# Side-chain substitutions in a nanobody directed at a SapC family protein

The target was a SapC family protein from Pseudomonadota.

Target sequence: MDIKPPYAYQEIVPLTRQHRVVLPEGRKLPLVFRDLTALPLSFTEFAVACRDYPIAFIGAGNNGHFVAMAVLGLENQQNLFVAPDGGWDAAVYLPAYVRRYPFCMTRVTVDGREQAERVACVEQRALSDKGEALYDARGESLPAWDERRKLLFEYETDLQRSEEMCGELAQLQLLETFTMQAVPNQGTPVAMTGMYRVAEEKLAALAPEKLKELAQKGILARVYAHLISLANFGRLLDRRAALAKPAEAATRKPKK

Starting nanobody, numbered sequentially rather than by an antibody scheme: QVQLVESGGGLVQPGGSLRLSCAASRSLLNIYYVGWYRQAPGKERESVASHRLFRSPEYADSVKGRFTISRDNAKNTVYLQMNSLKPEDTAVYYCTTRPLFSEEPSWGQGTQVTVSS

Computed backbone of the complex, before any changes:
């Protein structure tokens, strides 16, 4: 029986009632998330995430294999939302991909065949005798686990909706490549490639019946959230500029 | 720039197995694409196996069912498990990666696999 960890997880095991789990304190992060450059967004997250993150699509450029991603950094191994205290910036939405940590849902592979049923799993390094119990002595789930379990199931369903949306956008040939390039007044020039966006002109050229269908499925709302979100690349540049300077301002020695 | 070092190649009999490793100098966390290519003498380099983030692995028809690509996030290593090896699998095998938001691949120097009776 093989269980593959999701993106950013290292090693997972099926969750049991006896497990005790070290849960992240507030918005503090395992080190792996501090270097994360992008993460997948689920369908319903677009509306809230578009306020804080650029949302872009990544894929192969062929028939329909795209994933919607929140962009966290402008270069490899950069997360511009990590605050000076090491936590996720409290002023922005915390994505469900992070909020579900250390839990995940994954498919089990038996004899080389991936099974349809998903199993609740936990990052092995989050297991500790010092962790929080998930169940009381009577075997009833505790409120903290109930909240996370609900998030976990909702997120998995919502990810499937996001994948279906990406497939429809690709099938309608609405996704086009774009490059983010900027030469800031200070700092290193930015060049990011391999991203896709919805082509507004192609969207507007769709037959009325198809546009109505996209609206009824809630896809059109996500398309516009995605488009609005692209302005957040400018805010990422501002974040990078601010992080490049704080050490100089703080470490200069004015006293004698 | 990620540096890649392949290992695990060698001489093996037909029907045998080898596991190739590709050790990355930096975390594979933000690597969108990992791939294995091979080049036999006098032939052009061809894709053998690849894995894009959030996708199922893809394989060349000639190796499908015999080879498996995987990665170990904790060890920053990409693997190619090669089973039921055939003489036509003889080649230098190269590992390649491409990070998120970049079209610039990194390549290893390759490891030789020789399948001979």
């Amino acid at each position: 029986m093989d269980i593959k960890p999701p993106y950013a997880y290292q090693e997972i095991v099926p969750l049991t009632r006896q497990h005790r789990v070290v849960l992240p304190e507030g918005r503090k992060l395992p080190l792996v998330f501090r270097d994360l450059t992008a993460l997948p967004l689920s369908f319903t997250e677009f509306a809230v995430a578009c306020r804080d993150y650029p949302i872009a699509f990544i894929g192969a450029g062929n028939n329909g294999h795209f994933v919607a991603m929140a962009v966290l950094g402008l270069e490899n191994q950069q997360n511009l939302f990590v605050a000076p205290d090491g936590g996720w910036d409290a002023a922005v939405y915390l994505p469900a991909y992070v909020r579900r940590y250390p839990f995940c849902m994954t498919r089990v592979t038996v004899d080389g065949r991936e099974q349809a049923e998903r199993v609740a799993c936990v990052e092995q390094r989050a297991l500790s005798d010092k962790g929080e119990a998930l169940y009381d002595a009577r075997g009833e789930s505790l409120p903290a686990w109930d909240e996370r379990r609900k998030l976990l199931f909702e997120y998995e369903t919502d990810l499937q909706r996001s994948e279906e949306m990406c497939g429809e956008l690709a099938q309608l040939q609405l996704l086009e490549t774009f490059t983010m390039q900027a030469v800031p007044n200070q700092g290193t020039p930015v060049a990011m490639t391999g991203m896709y966006r919805v082509a507004e002109e192609k969207l507007a050229a769709l037959a009325p019946e198809k546009l109505k269908e996209l609206a009824q499925k809630g896809i059109l709302a996500r398309v516009y959230a995605h488009l609005i979100s692209l302005a957040n690349f400018g805010r990422l540049l501002d974040r990078r500029a601010a992080l490049a300077k704080p050490a100089e301002a703080a470490t200069r020695k004015p006293k004698k | 720039q990620v540096q890649l070092v392949e290992s695990g190649g060698g001489l093996v009999q037909p029907g045998g197995s080898l596991r190739l490793s590709c050790a990355a100098s930096r975390s594979l966390l933000n690597i969108y694409y990992v791939g294995w290519y091979r080049q036999a003498p006098g032939k052009e380099r061809e894709s053998v196996a690849s894995h894009r983030l959030f996708r199922s692995p893809e394989y060349a028809d000639s190796v499908k069912g015999r080879f498996t690509i995987s990665r170990d996030n904790a060890k920053n290593t990409v693997y190619l498990q090669m089973n039921s090896l055939k003489p036509e699998d003889t080649a230098v095998y190269y590992c390649t990666t491409r990070p998120l938001f970049s079209e610039e691949p990194s390549w290893g120097q390759g490891t030789q696999v020789t399948v001979s009776s």

All structures and binding outcomes described here were predicted by computation, and none came from an assay.

## CDR1 and the tip of CDR3

The first mutant combined L29→Y and N30→L in CDR1 and was predicted to bind far worse than the starting nanobody, which remained the working design. L29 had rested against target A8, V32, D35 and L36, while N30 had hydrogen-bonded to target T37 and to the backbones of D35 and T37. The mutant could not be placed reliably on the target. Leucine cannot make asparagine's side-chain hydrogen bonds, and tyrosine may have been too bulky, but the two effects could not be separated.

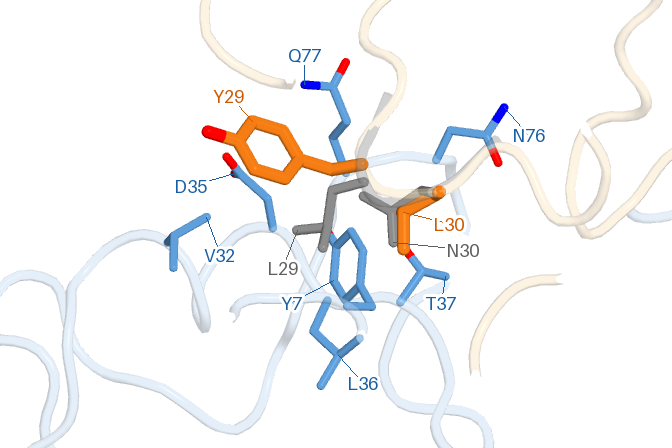
Binder substitutions L29→Y and N30→L near target Y7, V32, D35, L36 and T37, with old side chains in gray, new ones in orange and target residues in blue. Throughout, dashed lines are the polar contacts of just the one model drawn; some don't hold up in repeat predictions, and the text doesn't count them.

Pairing N30→Y with S102→G in CDR3 was also predicted to be strongly deleterious, and neither was kept. Again no dependable model of the complex emerged. S102 had only grazed target T193, so disruption of the hydrogen bonds at binder position 30 seemed the likelier cause, although glycine could also have loosened CDR3.

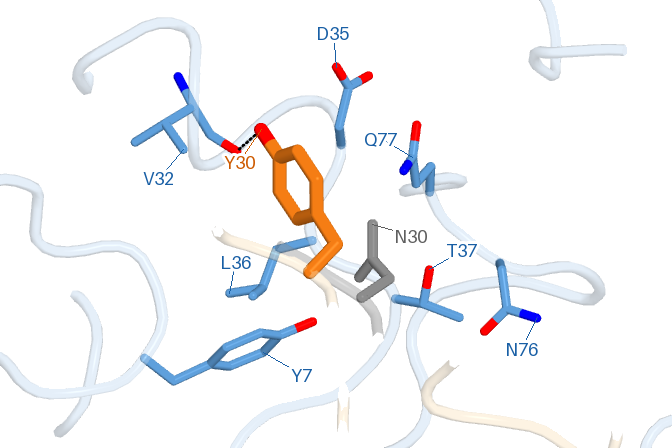
Binder substitution N30→Y near target D35, L36, T37 and N76.

A mutant carrying S27→T in CDR1 and F101→A in CDR3 was predicted to bind much worse and was discarded. S27 had made marginal contact with target Q77. F101, by contrast, had nestled among target T37, A38, V71, M192 and M195, its backbone hydrogen-bonded to that of T193. The mutant's binding mode was uncertain, but alanine would be expected to leave this largely hydrophobic pocket unfilled.

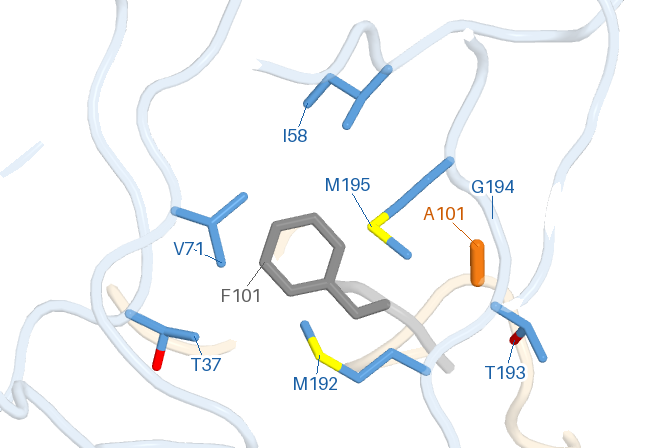
Binder substitution F101→A, superimposed on the earlier design's pose, among target T37, V71, M192, T193 and M195.

On its own, Y32→F in CDR1 was predicted to be deleterious and was not retained. Y32 had lain against target I58 and hydrogen-bonded to the backbone of G59. Phenylalanine touched both residues but had no hydroxyl to make that bond. Nearby, binder F54 lost contact with target I58 and M69, while binder N30 gained hydrogen bonds to target Y7 and N76. The result suggested that the hydroxyl helped to seat the ring and its neighbours.

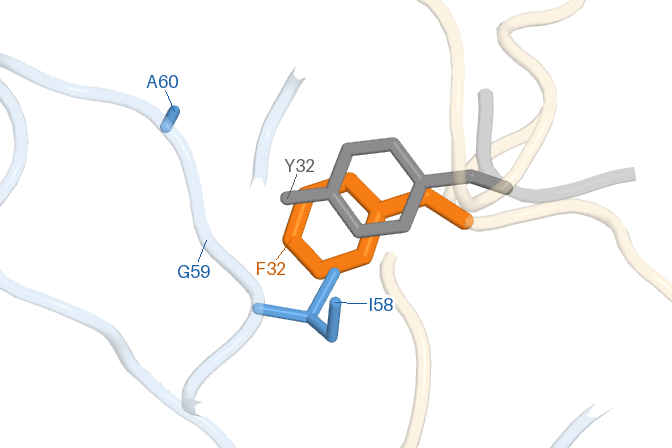
Binder substitution Y32→F beside target I58, G59 and A60.

With F101→Y and S102→K together in CDR3, the nanobody was predicted to bind far worse, so the working design stayed unchanged. No trustworthy bound arrangement was obtained. A hydroxyl may have been hard to accommodate beside target V71, M192 and M195, or the long, charged lysine may have suited the surface near T193 poorly.

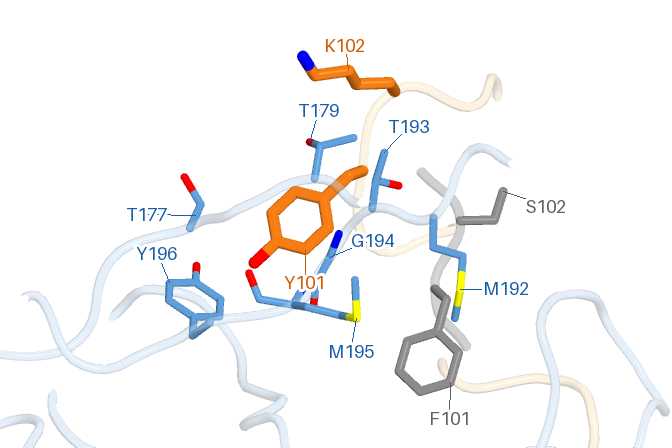
Binder substitutions F101→Y and S102→K, superimposed on the earlier design's pose, near target M192, T193, G194 and M195.

## CDR2 and the adjoining CDR1 residues

The single substitution R55→F in CDR2 was predicted to be beneficial, and this mutant became the working design. Arginine had contacted only target H65. Phenylalanine kept that contact and extended across I58, G59, A60, F66 and V67, although binder framework residue N73 no longer rested on target Q10. This mostly nonpolar patch of strand and loop probably suited a flat aromatic ring better than a flexible, charged side chain.

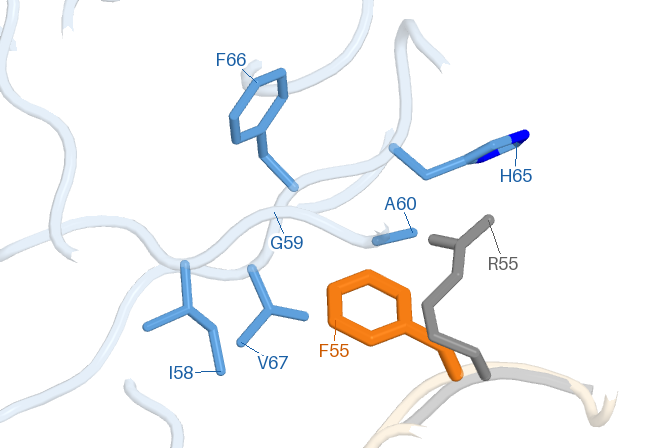
Binder substitution R55→F beside target I58, G59, A60, H65, F66 and V67.

Adding S27→D and Y32→L in CDR1 gave a mutant predicted to bind far worse, and both were dropped. D27 hydrogen-bonded to target Q77 but brought its negative charge close to target D35. L32 still touched target I58, yet the bond to G59 disappeared and binder F54 lost its contact with I58, as had happened with Y32→F. Charge repulsion and the missing hydroxyl may both have contributed.

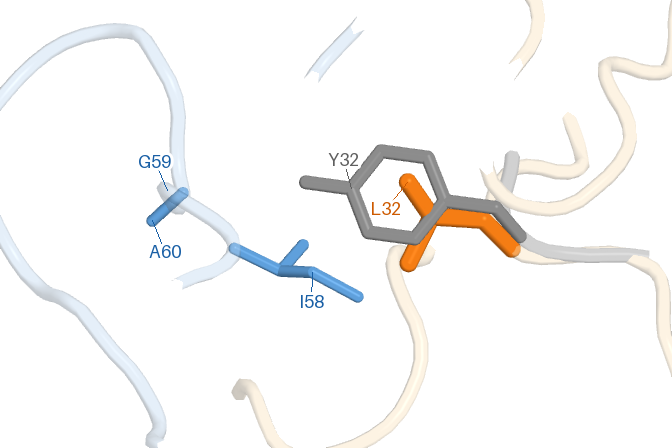
Binder substitution Y32→L beside target I58, G59 and A60.

The combination of Y33→F in CDR1 and P57→E in CDR2 was predicted to bind better, and both entered the working design. Binder position 33 had no persistent contact with the target before or after the change. Proline 57 had none either, but glutamate formed a salt bridge with target K4. That charge pair offered the most direct explanation, although neither substitution was tested alone.

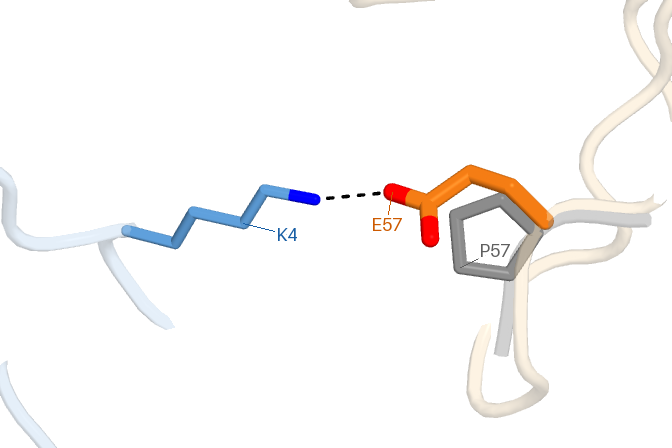
Binder substitution P57→E near target K4.

## CDR1 and the target's N-terminal loop

R26→N and L29→N, introduced together in CDR1, were predicted to be neutral and were not adopted. R26 had made no lasting contact, and N26 merely brushed target Q77. N29 preserved the hydrogen bond from its backbone to target Y7 and the contacts with A8 and L36, but gave up those with the helical residues V32 and D35. Binder N30 meanwhile lost a bond to target Y7, and binder N73 bonded to the backbone of target Y9. The losses and gains apparently balanced.

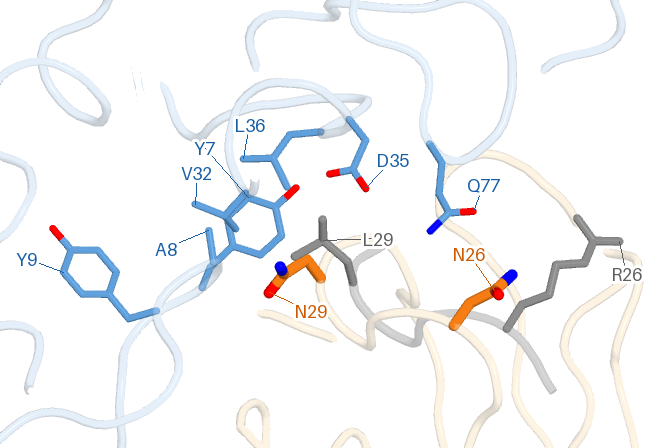
Binder substitutions R26→N and L29→N near target Y7, A8, V32, D35, L36 and Q77.

A mutant with N30→K in CDR1 and R52→S in CDR2 was predicted to be strongly deleterious and was set aside. Lysine formed a salt bridge with target D35 but lost asparagine's hydrogen bonds to target Y7, T37 and the D35 backbone. Neighbouring binder L29 also lost its hold on target Y7, D35 and L36. R52 had lain against target A60 and bonded to its backbone, whereas serine scarcely reached A60 and G61. The new salt bridge evidently did not compensate for the combined losses.

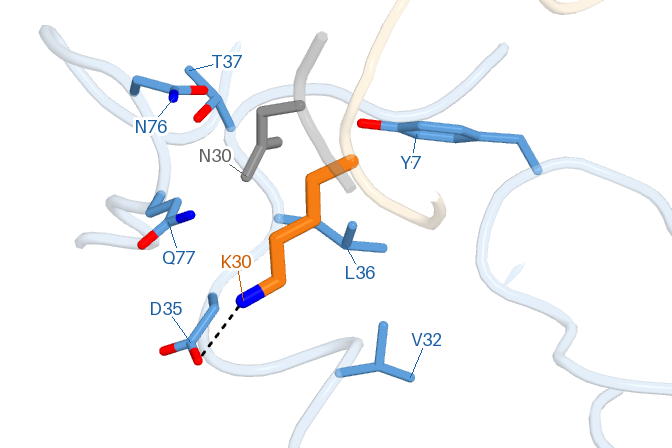
Binder substitution N30→K near target Y7, D35, T37 and Q77.

Tested alone, L29→N was predicted to be neutral, leaving the working design as it was. Asparagine again kept the backbone bond to target Y7 and the contacts with A8 and L36 while releasing V32 and D35. Elsewhere, binder R52 and E103 lost hydrogen bonds and binder N73 gained one. Leucine's hydrophobic contact with the target helix therefore appeared dispensable.

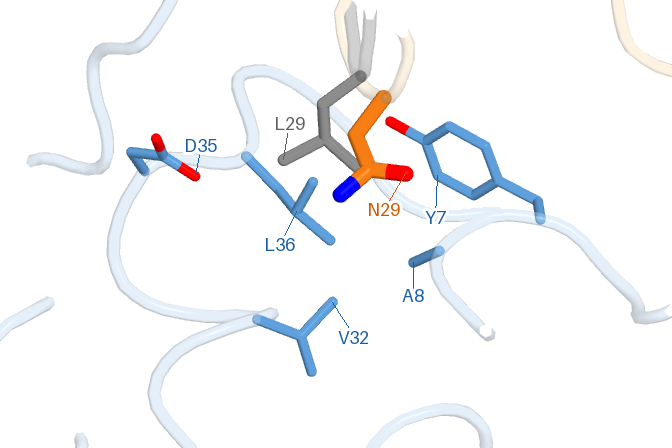
Binder substitution L29→N among target Y7, A8, V32, D35 and L36.

When L29→N was accompanied by P105→E in CDR3, the mutant was predicted to bind better and became the working design. N29 now also lay against target Y7 and hydrogen-bonded to the backbone of A8. Binder R26 engaged target N76 and Q77, and the backbone of binder N30 bonded to N76, although the bonds from N30 to target Y7 and from binder E103 to target T193 were lost. Since L29→N alone had been predicted to be neutral, P105→E appeared to make the difference, at least alongside N29. Neither proline nor glutamate at that position made steady contact with the target, so the contacts did not explain how.

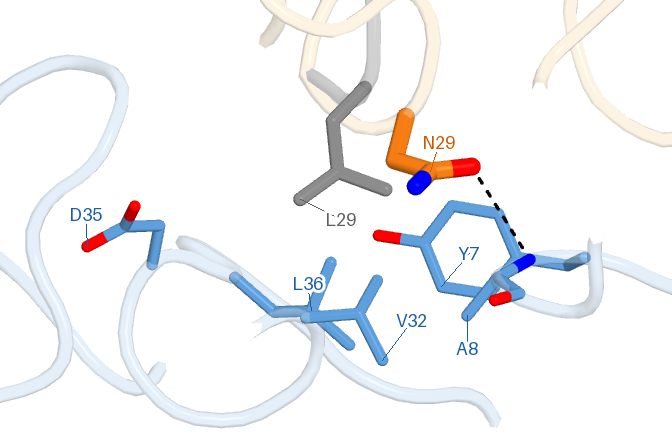
Binder substitution L29→N beside target Y7, A8 and L36.

## The margins of CDR2 and CDR3

L53→M in CDR2 together with S102→H in CDR3 was predicted to bind worse, and the pair was rejected. Methionine lay against target Y7 just as leucine had. Histidine reached well beyond serine's slight contact with target T193, touching E75 and N76 and hydrogen-bonding to the backbones of N76 and A191. However, binder R26 and N30 both lost their bonds to target N76. Histidine may thus have competed with CDR1 for the same loop, though a cost from methionine could not be excluded.

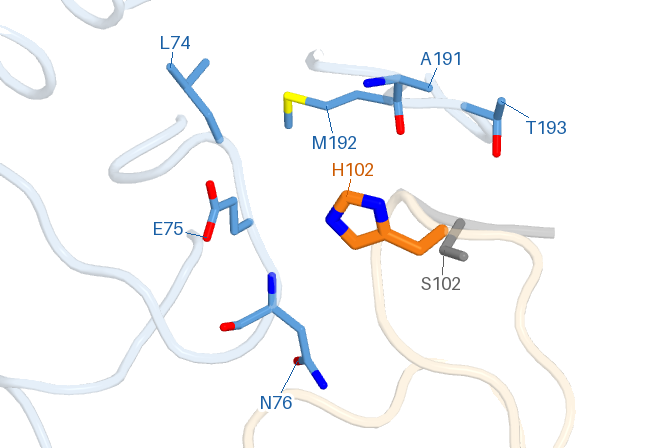
Binder substitution S102→H near target E75, N76, A191 and T193.

The substitution E58→V in CDR2 was predicted to be neutral and was not carried forward. Glutamate had only skimmed target A60, and valine made no consistent contact, as expected of a position at the periphery of the interface.

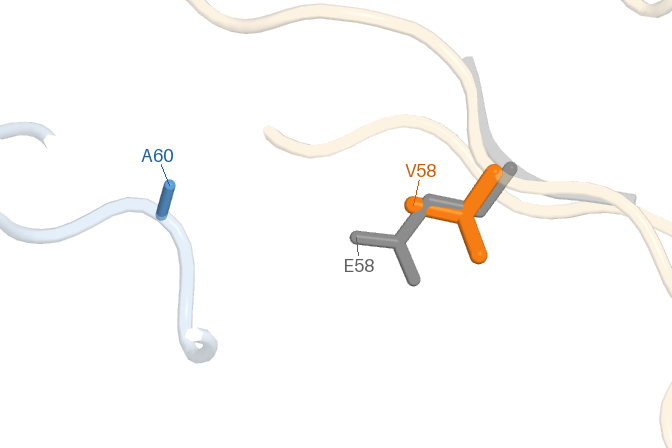
Binder substitution E58→V near target A60.

## The interface as a whole

The best design overall carried L29→N, Y33→F, R55→F, P57→E and P105→E. It was predicted to bind far better than the starting nanobody, and its interface was modelled with confidence.

Final sequence: QVQLVESGGGLVQPGGSLRLSCAASRSLNNIYFVGWYRQAPGKERESVASHRLFFSEEYADSVKGRFTISRDNAKNTVYLQMNSLKPEDTAVYYCTTRPLFSEEESWGQGTQVTVSS

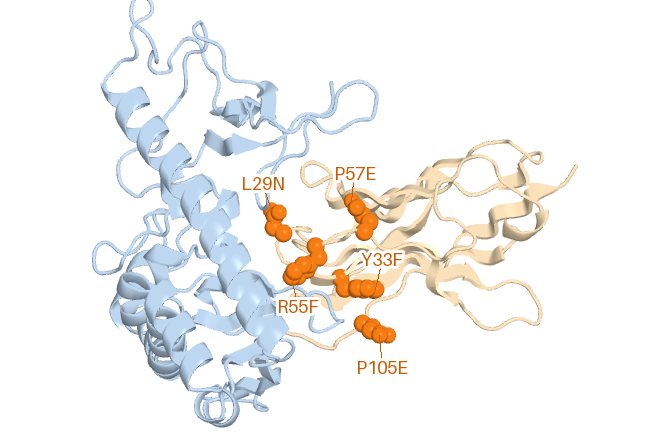
The final complex, with the target in pale blue, the binder in pale orange and side chains that differ from the start as orange spheres.

The predictions favored aromatic side chains on the target's nonpolar surfaces: binder F101 in the pocket lined by V71, M192 and M195, F54 against Y7, P40, I58 and M69, and F55 across I58, A60, F66 and V67. Of these, only F55 was supported by a single substitution, and F54 was never varied.

Around this core, the predictions favored well-placed polar groups. These included the hydroxyl of binder Y32 for the target G59 backbone, the compact amide of N30 for target D35 and T37, R52 for the A60 backbone, R26 for N76 and Q77, and E57 opposite K4. Binder position 29 accepted leucine or asparagine, and glutamate at 105 was favored alongside the latter.

The clearest change to avoid was loss of the hydroxyl at binder position 32. On the weaker evidence of paired substitutions, the predictions also disfavored replacing binder N30 or F101, placing an acidic residue near target D35, and crowding target N76 with a larger side chain at binder position 102.